Reading an antibody interface on a Spirosoma DUF2442 protein

A phenylalanine stands out from a strand of the target, the DUF2442 domain-containing protein from Spirosoma, and meets a tryptophan and a proline of the antibody Fv studied here. All structures are computed, and so is every verdict on whether a mutation strengthens, weakens or preserves binding; nothing is measured.

Target: MSPEPVSISELPVLANVWIDDSRVHFDLEDGRSVAWPLSWSVILTNATPEQRQRFSFSAYHVFWDELDEIIGIKNVLYPPTRLTSKQERLAT

Starting design: VH: QVQLVQSGAEVKKPGASVKVSCKASGYTFTRSEINWMRQAPGQGLEWMGWIYPGVGNTTYADKFQGRVTFTLDTSISTAYMELSRLRSDDTAVYYCARTLQDYGIPGGGLDIWGQGTLVTVSS VL: DVVMTQSPLSLPVTLGQPASISCRSSQSLLDSDGDSLLHWYLQKPGQSPQLLIYLASNRFSGVPDRFSGSGSGTDFTLKISRVEAEDVGVYYCMQARKVPPTFGQGTKLEIK

Antibody residues carry H: for the heavy chain or L: for the light, and target residues have no prefix. Numbering is sequential along each chain. The baseline is the best design so far, and each mutant is made from it.

1. Does L:V99R give the target a stronger partner than the starting design? Result: yes, a stronger one is predicted, and it becomes the baseline. In CDR-L3, valine only rests against Asp65. The longer, positive arginine forms a salt bridge with that acid, reaches Phe63 and hydrogen-bonds to Ser56. These gains seem to outweigh the hydrogen bond from H:Arg31 to the Ser9 backbone, lost as the pose shifts.

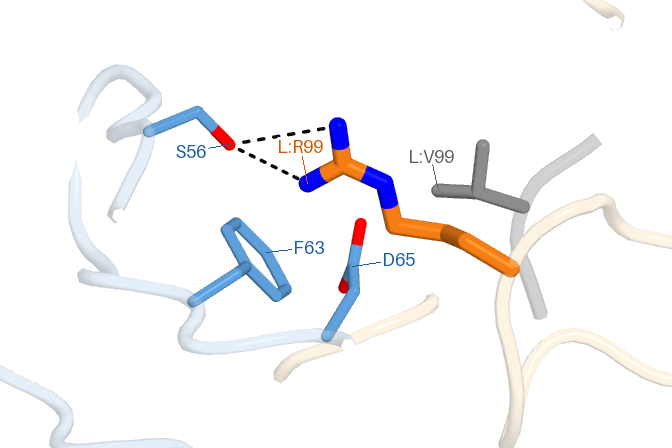
L:V99R, with the old side chain gray, the new one orange, and target residues Ser56, Phe63 and Asp65 blue. Here and below, any dashes link polar atoms that lie close in one sampled model; the description keeps to bonds found in a majority of the models.

2. Which binds more strongly, H:P106S or the baseline? Result: neither; they are predicted to be equivalent, so proline stays. This CDR-H3 proline lies against His61 and Ile70. Serine lets go of Ile70 but keeps His61 and adds a hydrogen bond to it through its own backbone, perhaps an even trade.

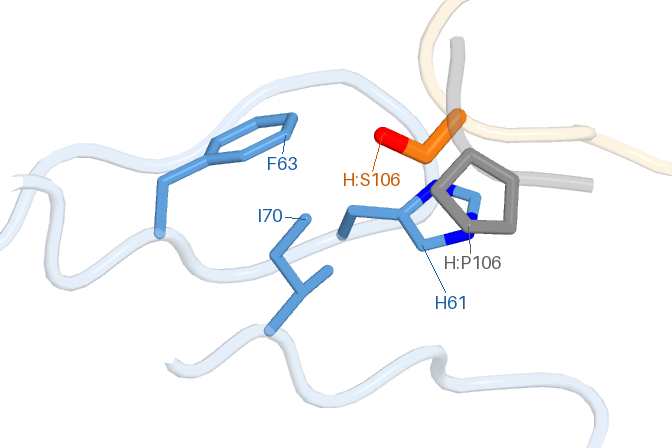
H:P106S beside His61, Phe63 and Ile70.

3. Do H:R31D and H:I105V make a weaker binder? Result: yes, weaker by prediction. In CDR-H1, H:Arg31 pairs with Glu29, touches Val13 and hydrogen-bonds to Tyr60 and the Leu11 backbone. Aspartate gives up nearly all of this and brings a negative charge toward Glu29, a likely cause of the decline. Either side chain at H:105, in CDR-H3, only grazes His61.

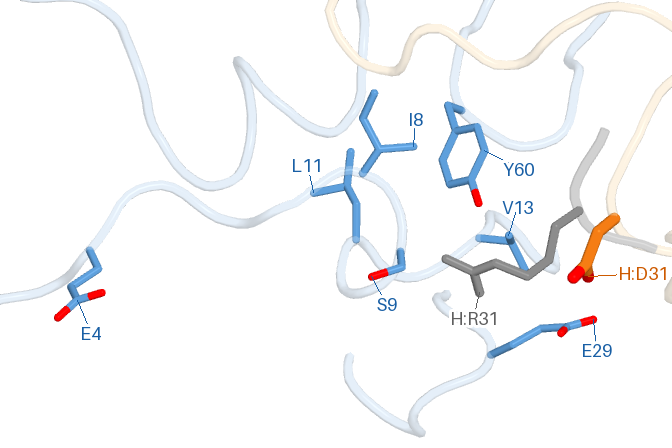
H:R31D with Leu11, Val13, Glu29 and Tyr60.

4. Does the target gain a stronger partner with H:G54Y? Result: yes, a far stronger one in the model, and the mutation is kept. The CDR-H2 glycine makes no lasting contact, whereas tyrosine covers Val13, Ala15 and Glu29, apparently filling unused space. H:Tyr52 also settles against Val13 and Leu14, and H:Trp50 against Phe63.

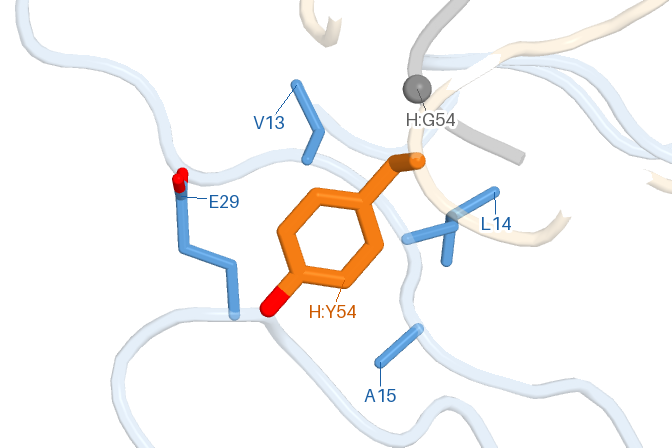
H:G54Y with Val13, Leu14, Ala15 and Glu29.

5. Rank H:P106L against the baseline: which binds more strongly? Result: the baseline is predicted to. Leucine meets His61, Phe63 and Ile70 just as proline does, but H:Tyr103 loses its backbone hydrogen bond to His61 and H:Tyr52 no longer leans on Leu14. Extra bulk may displace the loop, which would fit the tolerance for small serine.

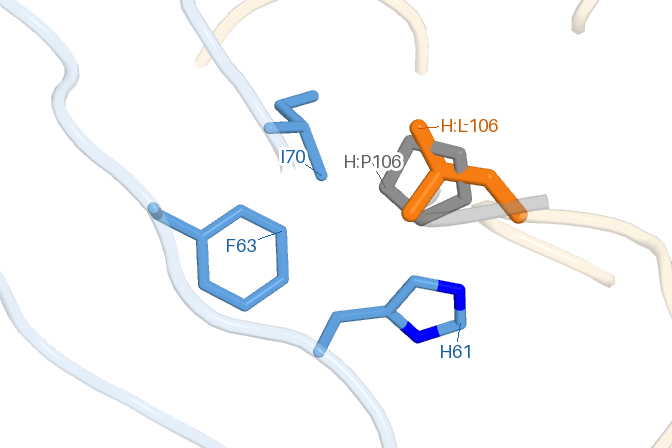
H:P106L beside His61, Phe63 and Ile70.

6. Is binding weakened by H:Y52H, H:D102G, H:G104D and L:D33S together? Result: yes, computed binding falls. At H:52 in CDR-H2, the smaller histidine ring adds a hydrogen bond to the Ser58 backbone but loses tyrosine's fit against Val13 and Leu14. H:Asp104 reaches His61 and Lys74, while H:Tyr103 loses both, along with Ile8. H:102 and L:33 have little contact before or after. No single mutation can be blamed.

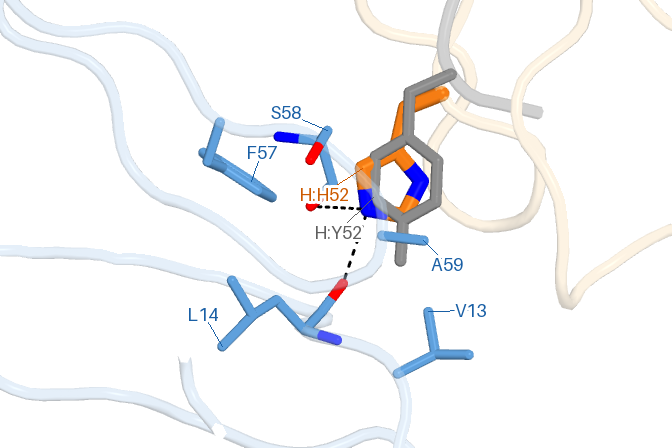
H:Y52H with Val13, Leu14, Phe57, Ser58 and Ala59.

7. Can you tell whether H:Q101D makes a stronger partner? Result: the prediction is a weaker one. The CDR-H3 glutamine only brushes Ile8 and Tyr60, and aspartate only Tyr60. The cost may be indirect, since H:Tyr52 parts from Val13 and H:Tyr103 from Lys74.

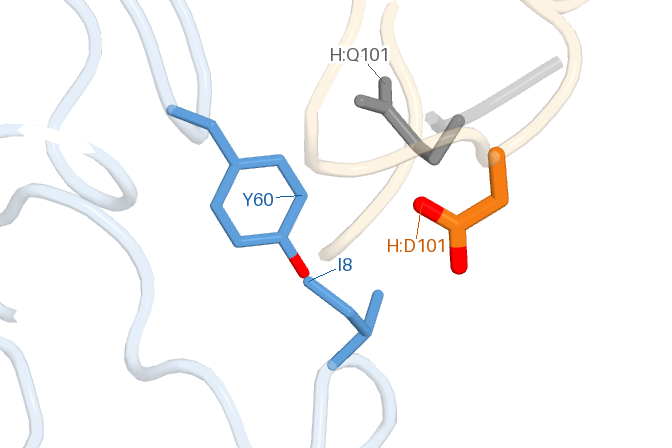
H:Q101D near Ile8 and Tyr60.

8. Which holds the target more tightly, the baseline or the mutant with H:R31K and H:N57V? Result: neither, as modelled, and the baseline stands. Lysine lacks arginine's hydrogen bonds to Leu11 and Tyr60, but keeps Val13 and forms salt bridges with Glu10 and Glu29, suggesting that positive charge is what counts here. In CDR-H2, H:Val57 replaces a hydrogen bond to the Phe57 backbone with nonpolar contact.

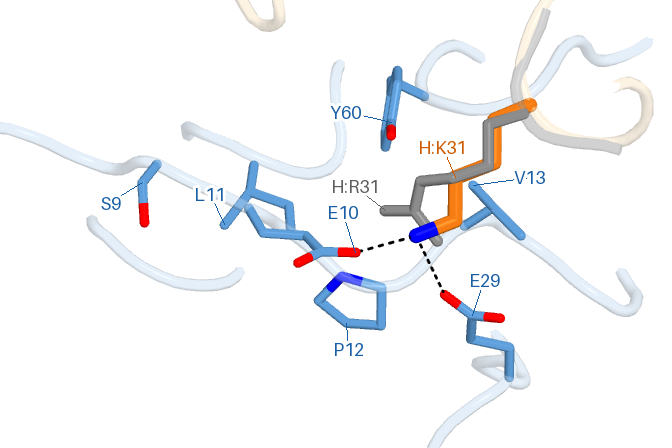
H:R31K with Glu10, Leu11, Val13, Glu29 and Tyr60.

9. Do L:D31Y and L:G34D make this a weaker binder? Result: no, it is predicted to be stronger, and both join the baseline. These CDR-L1 positions previously offer only a faint touch between L:Gly34 and Gln87. Now L:Tyr31 sets its ring against hydrophobic Ile70, and L:Asp34 lies against Lys86, whose charge should suit it. Either or both could supply the gain.

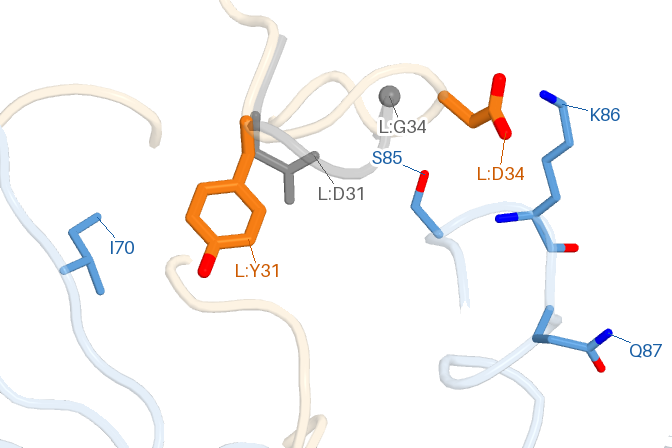
L:D31Y and L:G34D with Ile70, Ser85, Lys86 and Gln87.

10. Do H:Y54R, H:P106N, L:D34Y and L:Y54N give the target a stronger partner? Result: no, a far weaker one is predicted. H:Arg54 keeps Glu29 but abandons the nonpolar Val13 and Ala15. Polar H:Asn106 leaves Phe63 and Ile70 and scarcely reaches His61, and L:Tyr34 loses Lys86. Framework position L:54 has no steady contact either way. H:Tyr103 also loses hydrogen bonds to the Ser9 and Leu11 backbone, so the damage probably has several sources.

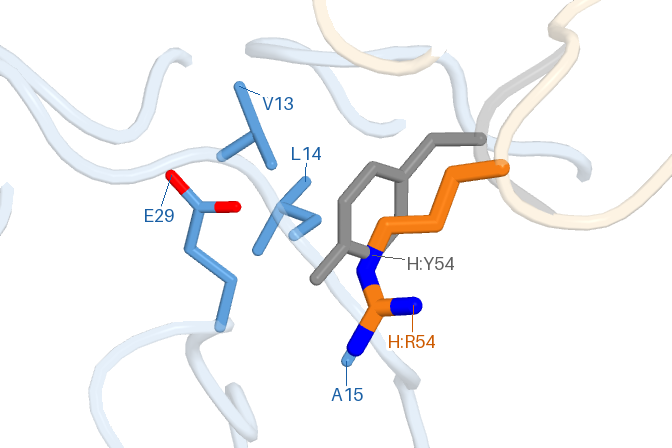
H:Y54R with Val13, Leu14, Ala15 and Glu29.

11. Set H:Y103M, H:I105F, H:P106A and L:D35L against the baseline: which design binds more strongly? Result: the baseline, by computation. In CDR-H3, H:Tyr103 spans Ser9 to Leu11, Tyr60 and Lys74, with hydrogen bonds to Ser9, Leu11 and His61; methionine merely skims Ile8. That loss plausibly outweighs the new contacts of H:Phe105 with His61 and Ile70, though it is not isolated. H:Ala106 trades Ile70 for a backbone hydrogen bond to His61, and L:35 stays out of contact.

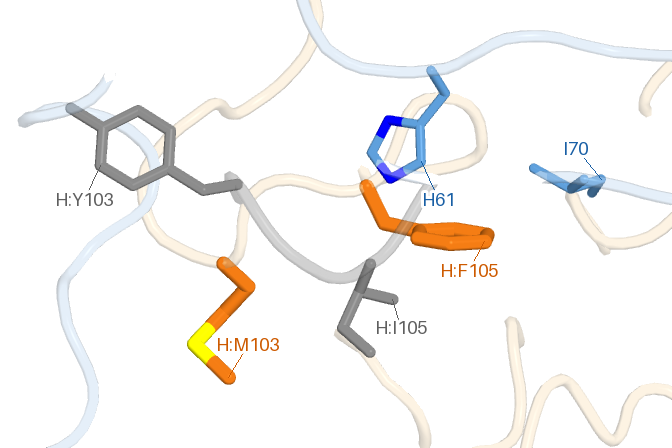
H:Y103M and H:I105F near His61 and Ile70, with the old binder laid onto the new pose.

12. Do H:R31V, H:Y52R, L:D34E and L:R99I weaken binding? Result: yes, predicted binding is far weaker. Uncharged H:Val31 and L:Ile99 cannot keep the salt bridges to Glu29 and Asp65, although isoleucine still contacts Phe63 and Asp65. H:Arg52 hydrogen-bonds to the target backbone but lacks the ring that rests on Val13 and Leu14, and L:Glu34 misses Lys86. Each may contribute.

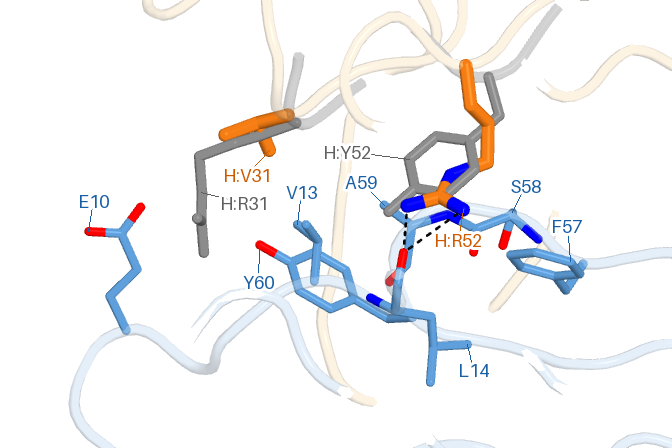
H:Y52R and H:R31V with Val13, Leu14 and Phe57 through Tyr60.

13. Does H:G104E offer the target a stronger partner? Result: no, an equivalent one in the prediction, so it is not adopted. The CDR-H3 glycine hardly reaches His61 or Lys74, while glutamate forms a salt bridge with Lys74. However, H:Tyr103 loses its hydrogen bonds to Ser9 and Leu11, which may cancel the benefit.

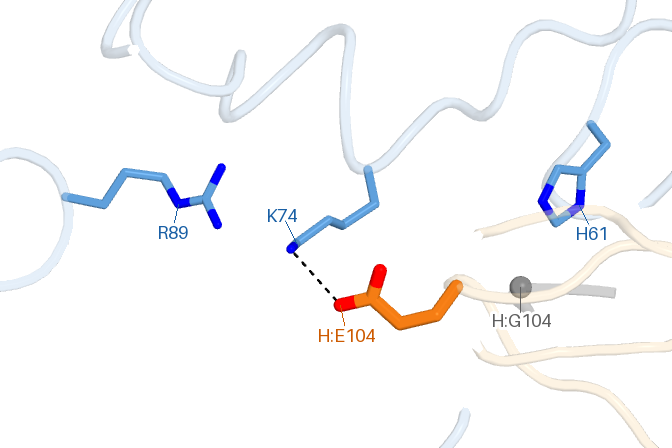
H:G104E with His61, Lys74 and Arg89.

14. Between L:S32D and the baseline, which binds more strongly? Result: neither; the computed binding is about the same, and serine stays. Neither residue makes steady contact from this CDR-L1 position, so the added charge seems to have nothing to act on.

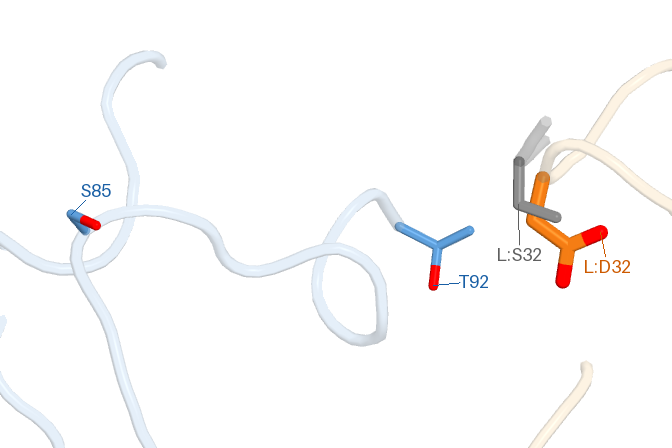
L:S32D with Ser85 and Thr92.

15. Is the mutant with H:Q101L, H:Y103E, H:G104N and L:D33G a weaker binder? Result: no, predicted binding is about unchanged, and the baseline remains. H:Leu101 touches Tyr60 as glutamine does. H:Glu103 retains only Leu11 and Tyr60, but H:Asn104 gains a hydrogen bond to Lys74, and L:33 remains uninvolved. H:Glu33, H:Trp50 and H:Tyr52 also shed interactions, so the contacts do not fully explain the tie.

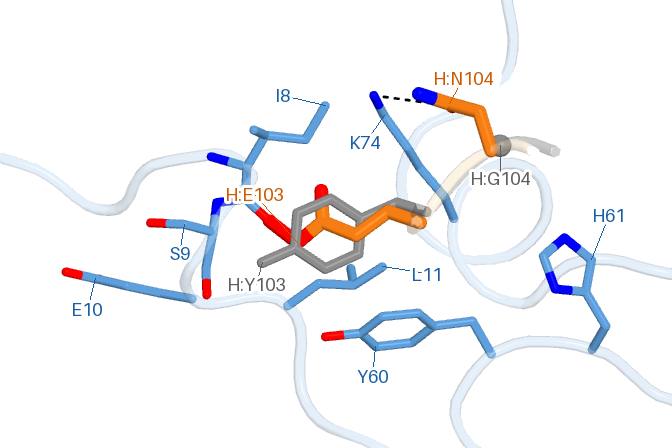
H:Y103E and H:G104N with Ser9, Leu11, Tyr60, His61 and Lys74.

16. Would H:I105V alone make a stronger partner? Result: no, an equivalent one is expected, and the baseline is retained. Both branched side chains only graze His61, so trimming a carbon appears to matter little.

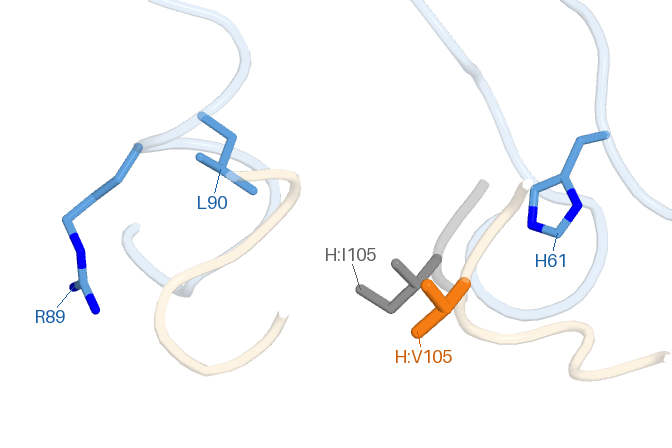
H:I105V with His61, Arg89 and Leu90.

17. Rank the mutant with H:G104E, H:I105V, L:A96S and L:P101H against the baseline: which binds more strongly? Result: the mutant is predicted to, and it becomes the baseline. H:Glu104 again pairs with Lys74 as H:Tyr103 loses its bonds to Ser9 and Leu11, and H:Val105 still brushes His61. The two CDR-L3 positions make no steady contact before or after, yet nearby L:Arg97 gains Ile70 and a hydrogen bond to the Asp68 backbone, and H:Asn57 settles against Phe57. Since each heavy-chain mutation is neutral alone, the gain may come from reshaping CDR-L3 or from the combination.

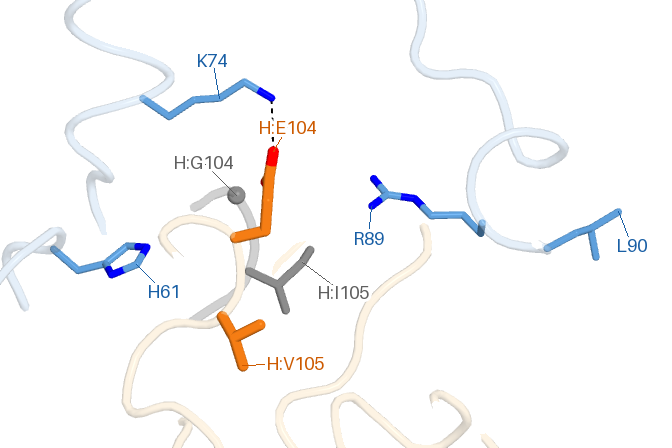
H:G104E and H:I105V with His61, Lys74, Arg89 and Leu90.

The best design overall carries H:G54Y, H:G104E, H:I105V, L:D31Y, L:G34D, L:A96S, L:V99R and L:P101H. It is predicted to bind far more strongly than the start, with a confidently modelled interface.

Final design: VH: QVQLVQSGAEVKKPGASVKVSCKASGYTFTRSEINWMRQAPGQGLEWMGWIYPYVGNTTYADKFQGRVTFTLDTSISTAYMELSRLRSDDTAVYYCARTLQDYEVPGGGLDIWGQGTLVTVSS VL: DVVMTQSPLSLPVTLGQPASISCRSSQSLLYSDDDSLLHWYLQKPGQSPQLLIYLASNRFSGVPDRFSGSGSGTDFTLKISRVEAEDVGVYYCMQSRKRPHTFGQGTKLEIK

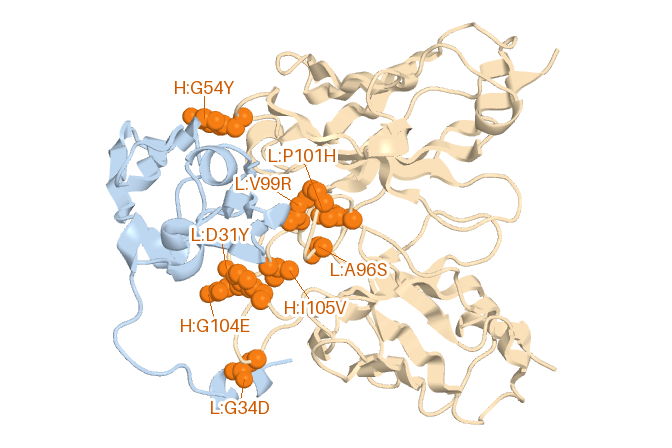
The whole final complex, with the target pale blue, the binder pale orange and side chains that differ from the start as orange spheres.

What, then, does this target want? Over Val13, Leu14 and Ala15, the predictions favor aromatic rings, most clearly tyrosine at H:54 and probably also at H:52. Opposite the acids they favor positive charge: arginine or lysine at H:31 for Glu29, and arginine at L:99 for Asp65, with L:Lys98 pairing with Asp68. Against His61, Phe63 and Ile70, they favor a compact residue at H:106, where proline and serine both serve. L:Tyr31 on Ile70 and L:Asp34 on Lys86 are supported as a pair. H:Tyr103 makes broad contact but is replaceable in at least one combination, and H:Glu104 pairs with Lys74 without helping on its own.

The predictions argue against leucine at H:106 and aspartate at H:101. Less directly, because the evidence comes from combined mutations, they also discourage removing the positive charge at H:31 or replacing the CDR-H2 tyrosines with smaller or charged side chains.